# Shaping a minibinder against spermidine N(1)-acetyltransferase

The surface this binder covers on Bacteroidales spermidine N(1)-acetyltransferase runs from a tyrosine-bearing helical patch, past several acidic side chains, to a partly hydrophobic recess beside a β-strand. The 94-residue binder spans it with its third and fourth helices and its C-terminal tail.

Target sequence: MSELRTSLPDIKLRALEPEDLDWLYELENDRSLWDVGSAPMHYSRFALRQYIAAQPQDFFRDGELRLVVEADGQENPVGLVDLTNYSALDRRAEVGIALSAACRGCGYGRSALKSLEVYARRYLHLRMLYALVSAQYNERCRKTFLSVGYTLTATLKDWHRWGDKYEDIDLLQKNIVKNA

Starting binder, the initial lead: ETEEELEEEAEEVARELRAGEIGEISDDVIERGRRLLDSDNPAIVMRLFLALFAVVNNSDPDEDSEQAREVRALLRPAAKLFRRHLRERRRDRL

Computed backbone of the complex, before any changes:
């Protein structure tokens, strides 16, 4: 949202907990979000329970973390954020984000990205965050990253397979120390 | 190797992991598991992750044989690969 109201929705980031299982099951098995044409694989609650139990506990060793986005007034989480592909030498990580379908377009994405940036800067000591976003098929995601200060710095041609075709990927990045 | 052959081998390895005590898992099972974790097939990765998770979680954490150490060393990368496949099968959504 280019127009900032006096407040964005309040959210907080937390680790996955066993109580998130039913919500995670619905999110991960929502076929409308899957790669078209890939062989579908539904994950059982059993598999996702073990997935929750096996979450990485040390970002610096494991190179990744996943956090749940909670919002005031919502019974269930509204989404997930990720940091992956950690580079200690470059103090850099890739950002991923996925909101539940009912929670999209409400400002939660902007709030989650701002909170993740603060966490990454202050506690993980990162300087550079980046995101890889479909150039053709994910305009809302691209606009949201731009709205929180990421810059489109490249478009990678034919970079990512989606179904039986290849799509271009926009590289969005933000120096979160310089541009905080 | 065909995808069907890899899936059959993954099921065999997973059964051996689930059936064994961590210190008695053969070097052959360990090496086959390590190789299969290079698969791009999420069913293979999930199957191996679940089997590794089970054998490690049912083990004495103080068991320190070479086999136990090698099996435990596979769980972290297996979990990482499973998380990657879960993350990558859909686009970011806002």
């Amino acid at each position: 949202m280019s127009e900032l109201r006096t407040s964005l929705p309040d959210i907080k980031l937390r680790a996955l907990e066993p109580e998130d299982l039913d919500w995670l099951y619905e999110l991960e098995n929502d076929r409308s979000l899957w790669d078209v044409g890939s062989a579908p694989m539904h994950y059982s609650r059993f598999a996702l329970r073990q997935y929750i139990a096996a979450q990485p506990q040390d970002f610096f060793r494991d190179g990744e973390l996943r956090l749940v986005v909670e919002a005031d007034g919502q019974e269930n989480p509204v989404g997930l954020v990720d940091l992956t592909n950690y580079s200690a030498l470059d103090r850099r990580a890739e950002v991923g984000i996925a909101l539940s379908a009912a929670c999209r377009g409400c400002g939660y994405g902007r709030s989650a990205l701002k909170s993740l940036e603060v966490y990454a800067r202050r506690y993980l000591h990162l300087r550079m965050l980046y995101a890889l976003v479909s150039a053709q098929y994910n305009e809302r995601c691209r606009k949201t990253f731009l709205s929180v200060g990421y810059t489109l710095t490249a478009t990678l041609k034919d970079w990512h397979r989606w179904g039986d075709k290849y799509e271009d990927i926009d590289l969005l990045q933000k120096n979160i120390v310089k541009n905080a | 190797e065909t995808e069907e052959e890899l899936e059959e081998e993954a099921e065999e390895v997973a059964r051996e992991l689930r059936a064994g005590e961590i210190g008695e898992i053969s070097d052959d099972v360990i090496e086959r598991g390590r190789r299969l974790l290079d698969s791009d097939n999420p069913a293979i990765v999930m199957r191996l992750f679940l089997a590794l998770f089970a054998v490690v979680n049912n083990s004495d954490p103080d068991e320190d044989s070479e086999q136990a150490r090698e099996v435990r060393a596979l769980l972290r990368p297996a979990a990482k690969l499973f998380r990657r496949h879960l993350r990558e099968r859909r686009r970011d959504r806002l």

All structures and binding outcomes here are predicted by computer, not measured.

## 1. p.Phe82Leu and p.Leu94Tyr

What p.Phe82Leu and p.Leu94Tyr do, basically, is sharply reduce predicted binding. In helix 4, Leu82 still meets target Tyr43 and Tyr51. At the tail's tip, Tyr94 loses leucine's contacts with target Leu99 and Thr144 and a backbone hydrogen bond to Gly105. The ring may fit poorly, though either mutation could be responsible. The starting binder stays.

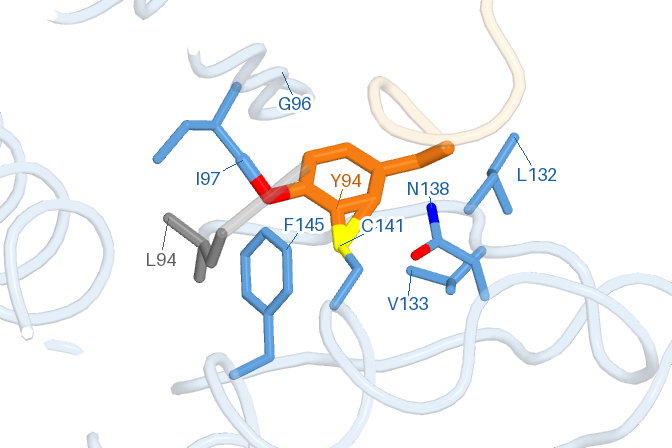
p.Leu94Tyr near target Gly96, Ile97 and Cys141, with the old binder overlaid on the new pose: old side chain gray, new orange, target blue. Throughout, dashed lines are the polar contacts of just the one model drawn; only those that persist from model to model count as bonds in the text.

## 2. p.Phe53Met

p.Phe53Met vs. the current lead: stronger predicted binding. This helix 3 position keeps target Gln50 and trades Ala53 for Ala54. Flexible methionine may settle against these small side chains more easily than a rigid ring. The candidate becomes the current lead.

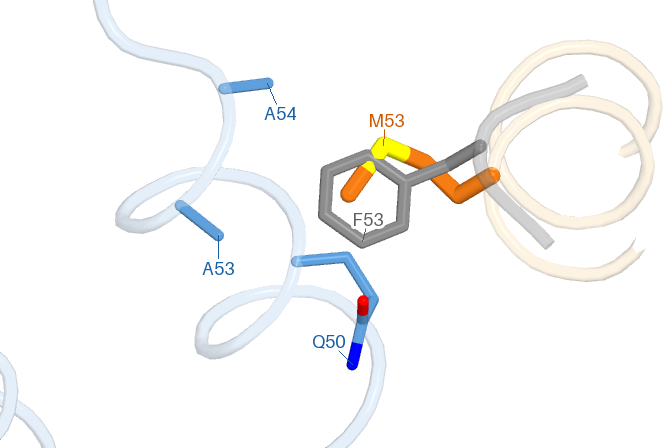
p.Phe53Met beside target Gln50, Ala53 and Ala54.

## 3. p.Leu86Phe and p.Leu94Met

Our model suggests that p.Leu86Phe with p.Leu94Met hinders recognition of the target. Phe86, in helix 4, adds target Leu48, and Met94 reaches further, to target Gly109, Leu113 and Phe145. Binder Lys80, however, loses its hydrogen bond to target Asp62. The extra hydrophobic contact does not explain the decline, and both mutations are dropped.

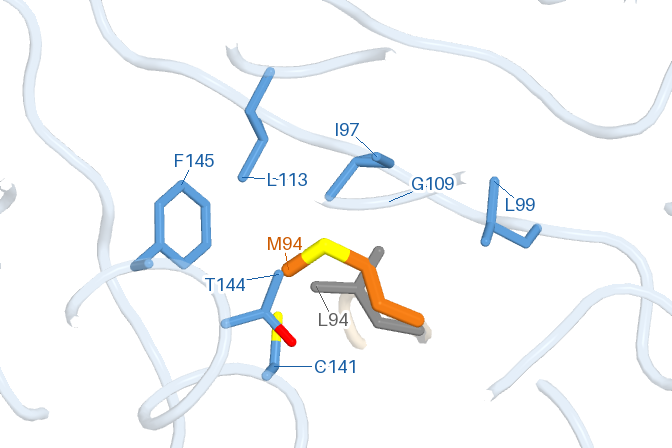
p.Leu94Met among target Ile97, Leu99, Leu113 and Phe145.

## 4. p.Ile44Ala and p.Leu86Ile

Together, p.Ile44Ala and p.Leu86Ile boost predicted binding. Position 44, in helix 3, has no lasting target contact either way, and Ile86 meets the same target Glu28, Tyr43 and Tyr51 as leucine. The contacts leave the gain unexplained, and neither mutation can be credited alone. Both join Met53 in the current lead.

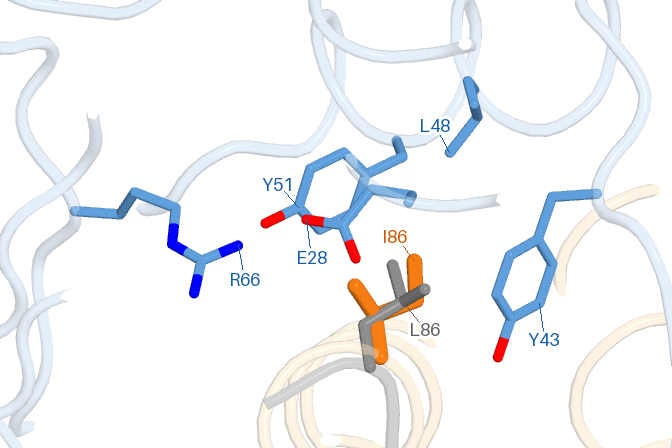
p.Leu86Ile beside target Glu28, Tyr43 and Tyr51.

## 5. p.Asp92Leu

p.Asp92Leu vs. the current lead: about equivalent in the model. This tail residue gives up a hydrogen bond to the backbone of target Ile97 but gains hydrophobic contact with Val133 and Cys141, perhaps an even trade. Its backbone still bonds to target Asn138. The lead keeps aspartate.

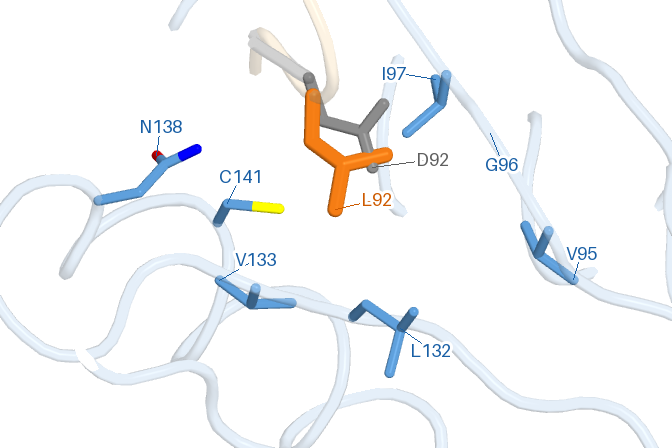
p.Asp92Leu near target Gly96, Val133, Asn138 and Cys141.

## 6. p.Arg90Ser

Our model suggests that p.Arg90Ser hardly affects recognition. At the start of the tail, serine replaces a salt bridge to target Glu28 with a hydrogen bond and still touches Leu33. Removing a positive charge near target Arg66 may offset the lost bridge. The lead is unchanged.

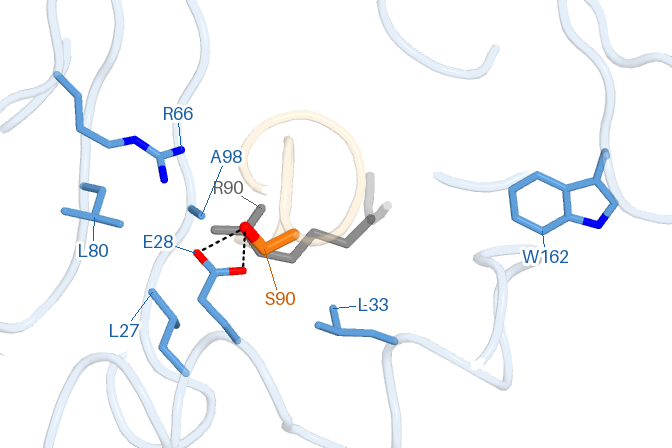
p.Arg90Ser near target Glu28, Leu33 and Arg66.

## 7. p.Phe82Trp and p.Arg91Met

The net effect of p.Phe82Trp and p.Arg91Met is to reduce predicted binding. Trp82 keeps both target tyrosines and adds Ala47. In the tail, Met91 still lies against target Tyr137 and Trp162 but cannot form arginine's salt bridge to Glu167. Either that loss or the larger ring could be the cost. Neither mutation is kept.

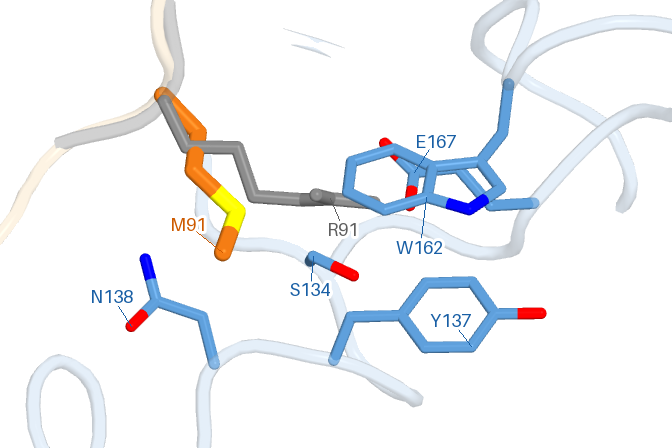
p.Arg91Met beside target Tyr137, Trp162 and Glu167.

## 8. p.Lys80Tyr and p.Arg83Phe

p.Lys80Tyr with p.Arg83Phe vs. the current lead: far weaker predicted binding. Both helix 4 positions lose salt bridges to target Glu64, along with hydrogen bonds to the target backbone at Asp62 and Ala54. Tyr80 bonds to target Asn85 and Phe83 adds Gln55 and Arg66, but two uncharged rings may suit this polar patch poorly. The lead stands.

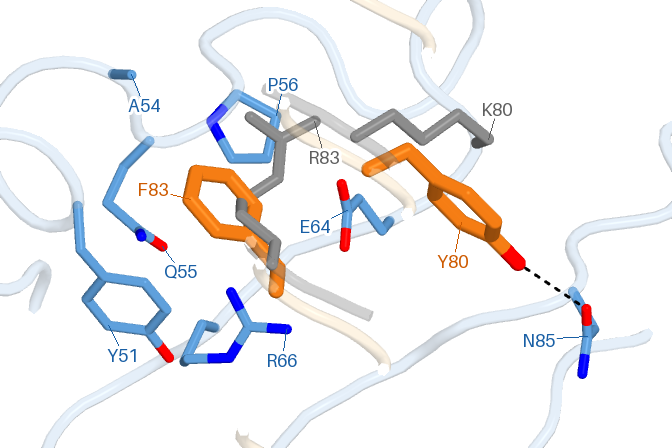
p.Lys80Tyr and p.Arg83Phe around target Tyr51, Glu64, Arg66 and Asn85.

## 9. p.Arg83Leu and p.Leu94Arg

Our model suggests that p.Arg83Leu with p.Leu94Arg greatly hinders recognition. Leu83 keeps target Tyr51 but loses the Glu64 salt bridge. Arg94 leaves the recess lined by target Ile97, Leu99 and Cys141 for Ser134 and His160, plausibly because a charge is costly to bury there. The two effects cannot be separated, and the pair is discarded.

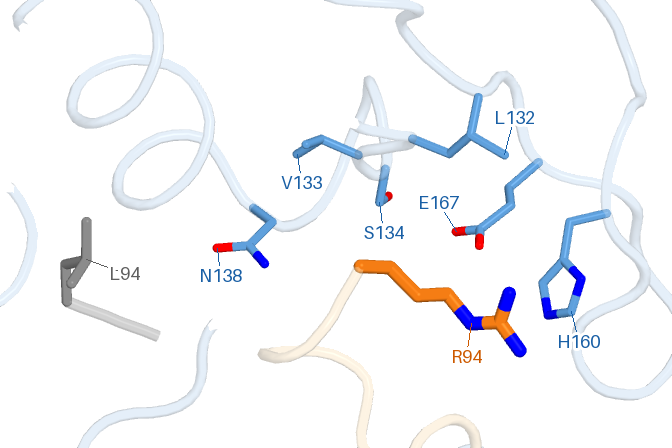
p.Leu94Arg near target Ser134 and His160, with the old binder overlaid on the new pose.

## 10. p.Arg83Ser and p.Arg93Ile

What p.Arg83Ser and p.Arg93Ile do, basically, is leave predicted binding about as it was. Ser83 only grazes target Tyr51 and Glu64. In the tail, Ile93 preserves the backbone hydrogen bonds to target Ile97 and Leu99 and adds contact with Ala98. Unless Ile93 compensates, Arg83's salt bridge appears dispensable, so its loss alone is unlikely to explain candidates 8 and 9. The lead holds.

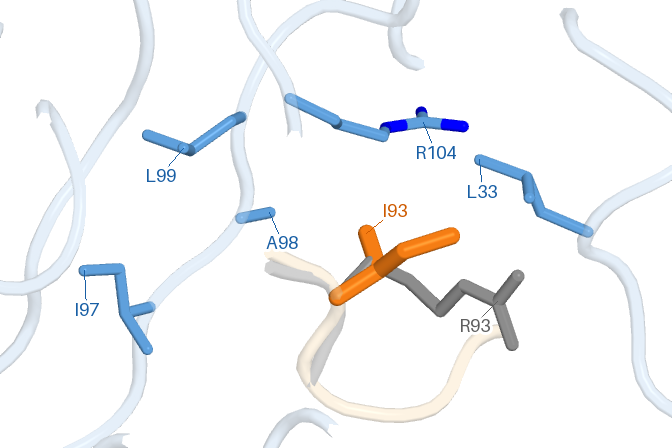
p.Arg93Ile beside target Ile97, Ala98, Leu99 and Arg104.

## 11. p.Lys80Arg

p.Lys80Arg vs. the current lead: a computed tie. Arginine keeps the charge but only brushes target Glu64, losing lysine's salt bridge and its hydrogen bond to target Asp62. Those links seem to contribute little. The lead retains lysine.

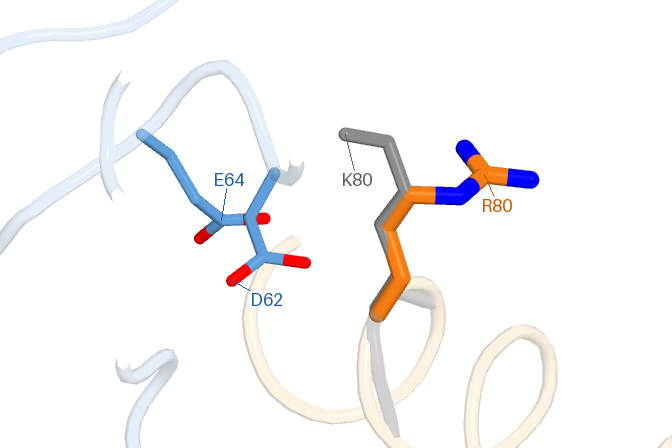
p.Lys80Arg near target Asp62 and Glu64.

## 12. p.Phe82Ala and p.Arg89His

Our model suggests that p.Phe82Ala with p.Arg89His weakens recognition. Ala82 no longer reaches either target tyrosine. At the end of helix 4, His89 keeps target Glu28 and Tyr43 but loses Trp34 and hydrogen bonds to Asp35 and Met41. Either shortened side chain could account for the decline, and neither is carried forward.

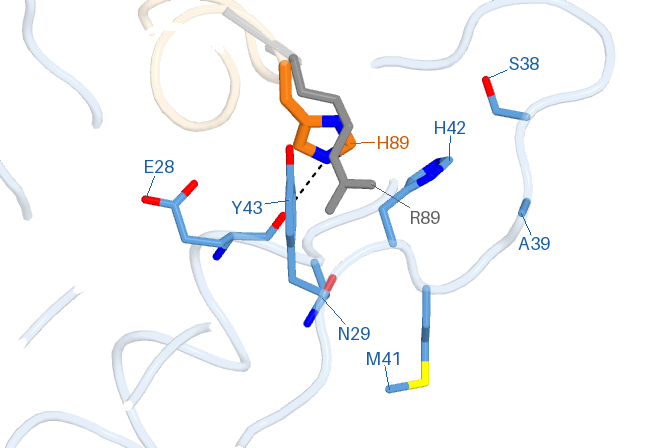
p.Arg89His near target Glu28, Met41 and Tyr43.

## 13. p.Phe49Met and p.Arg89Asn

In combination, p.Phe49Met and p.Arg89Asn reduce predicted binding. In helix 3, Met49 scarcely reaches target Gln50, where phenylalanine covers Gln50 and Ala54. Asn89 holds target Asp35, Met41 and Tyr43 and adds Pro40, but loses Glu28 and Trp34. Thinner packing at either site may be responsible. The lead stays.

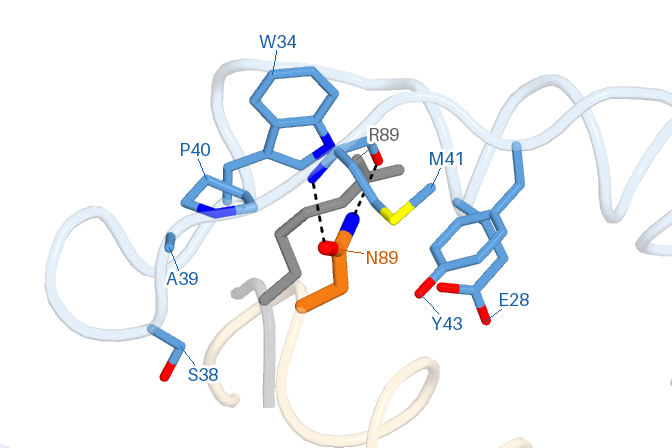
p.Arg89Asn among target Trp34, Pro40, Met41 and Tyr43.

## 14. p.Met46Val and p.Arg76Asp

p.Met46Val with p.Arg76Asp vs. the current lead: weaker in the model. Val46, in helix 3, loses target Met41 and just skims Tyr43. Asp76, in helix 4, loses arginine's hydrogen bond to target Arg61 and salt bridge to Asp62. Reversing the charge near that aspartate may hurt, though valine could share the blame. Both are dropped.

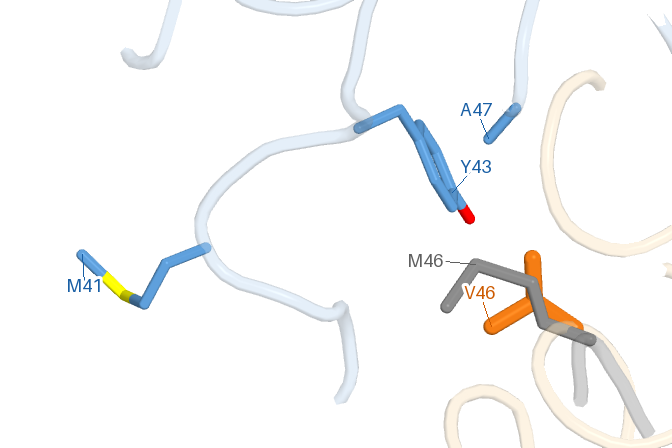
p.Met46Val near target Met41, Tyr43 and Ala47.

## 15. p.Asp92Gly

Our model suggests that p.Asp92Gly leaves recognition essentially unaffected. Glycine loses target Gly96 and Ile97 yet, like leucine, keeps the backbone bond to Asn138, so the main chain may matter most here. Neighbouring binder Arg91 loses its salt bridge to target Glu167, while binder Arg93 gains one to target Asp35. Aspartate remains in the lead.

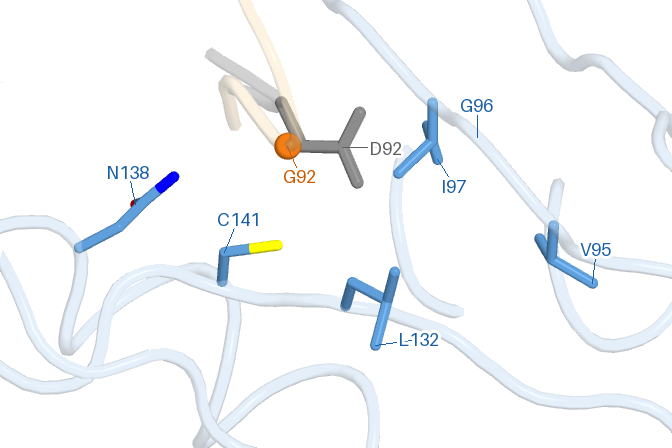
p.Asp92Gly near target Gly96, Ile97 and Asn138.

## 16. p.Met46Gln

What p.Met46Gln does, basically, is leave predicted binding level. Glutamine, polar but similar in length to methionine, loses target Met41 and still rests on Tyr43. The Met41 contact therefore looks optional, which points to Tyr43 packing or Asp76 as the difficulty in candidate 14. The lead keeps methionine.

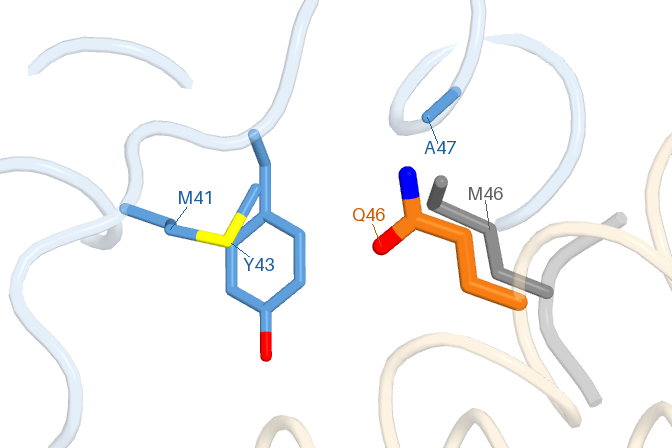
p.Met46Gln beside target Met41, Tyr43 and Ala47.

## 17. p.Ile86Arg and p.Arg89His

p.Ile86Arg with p.Arg89His vs. the current lead: much weaker predicted binding. Arg86 forms a salt bridge to target Glu28 but abandons Tyr51, and binder Arg90 loses its own bridge to Glu28. His89 loses target Glu28, Met41 and Tyr43. The new charge pair apparently cannot make up for disturbing both sites. Neither mutation is adopted.

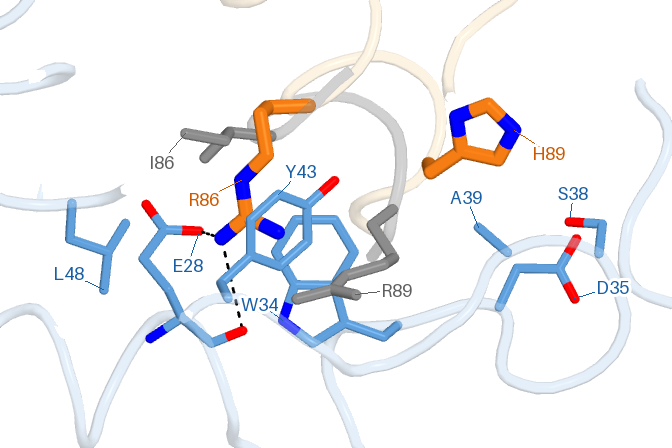
p.Ile86Arg and p.Arg89His around target Glu28, Trp34 and Tyr43.

## 18. p.Leu94Gln

Our model suggests that p.Leu94Gln makes little difference to recognition. Glutamine stays against target Ile97 and Leu99 and hydrogen-bonds to Thr144, while losing Cys141 and Arg140. The recess evidently accepts a neutral polar side chain of roughly leucine's size. The lead is unchanged.

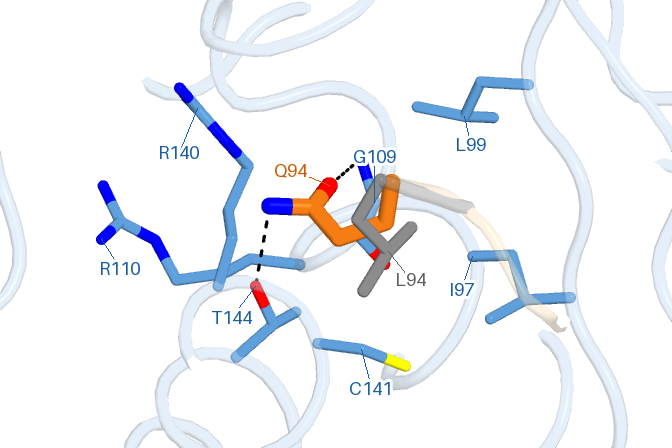
p.Leu94Gln among target Ile97, Leu99 and Thr144.

## The resulting design and the target's preferences

The best design is candidate 4, carrying p.Ile44Ala, p.Phe53Met and p.Leu86Ile. It is predicted to bind far better than the starting binder, with a confidently modelled interface.

Final sequence: ETEEELEEEAEEVARELRAGEIGEISDDVIERGRRLLDSDNPAAVMRLFLALMAVVNNSDPDEDSEQAREVRALLRPAAKLFRRHIRERRRDRL

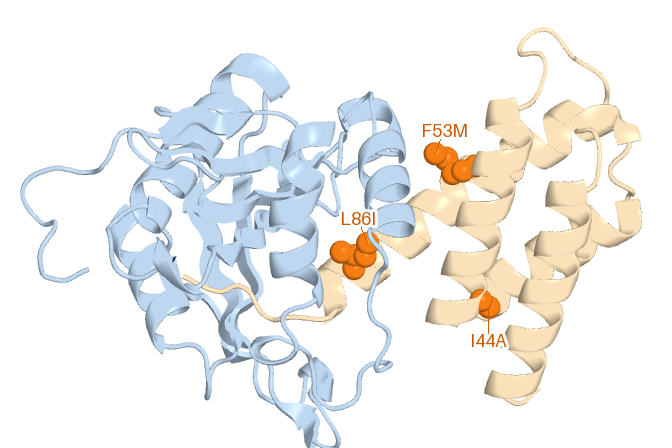
The final complex, with the target pale blue, the binder pale orange and side chains that differ from the start as orange spheres.

Along the target's helical patch, the predictions favor hydrophobic packing: binder Phe49, the untested Leu50 and Met53 around target Gln50, and binder Phe82 and Ile86 on target Tyr43 and Tyr51. Binder position 46 accepts methionine or glutamine. They also favor keeping binder Arg89, which links several target backbone groups, and Arg76 near target Asp62. Every candidate that changes binder position 49, 76, 82 or 89 fares worse, though always with a second mutation present.

In the tail, the predictions favor preserving backbone hydrogen bonds to target Ile97, Leu99 and Asn138, with leucine or glutamine at binder position 94. Binder positions 90 and 92 look permissive, and the salt bridges from binder 80 and 83 look optional. The changes to avoid, all on evidence from paired mutations, are tyrosine, arginine or methionine at binder 94, phenylalanine or arginine at 86, and large hydrophobic replacements at 83.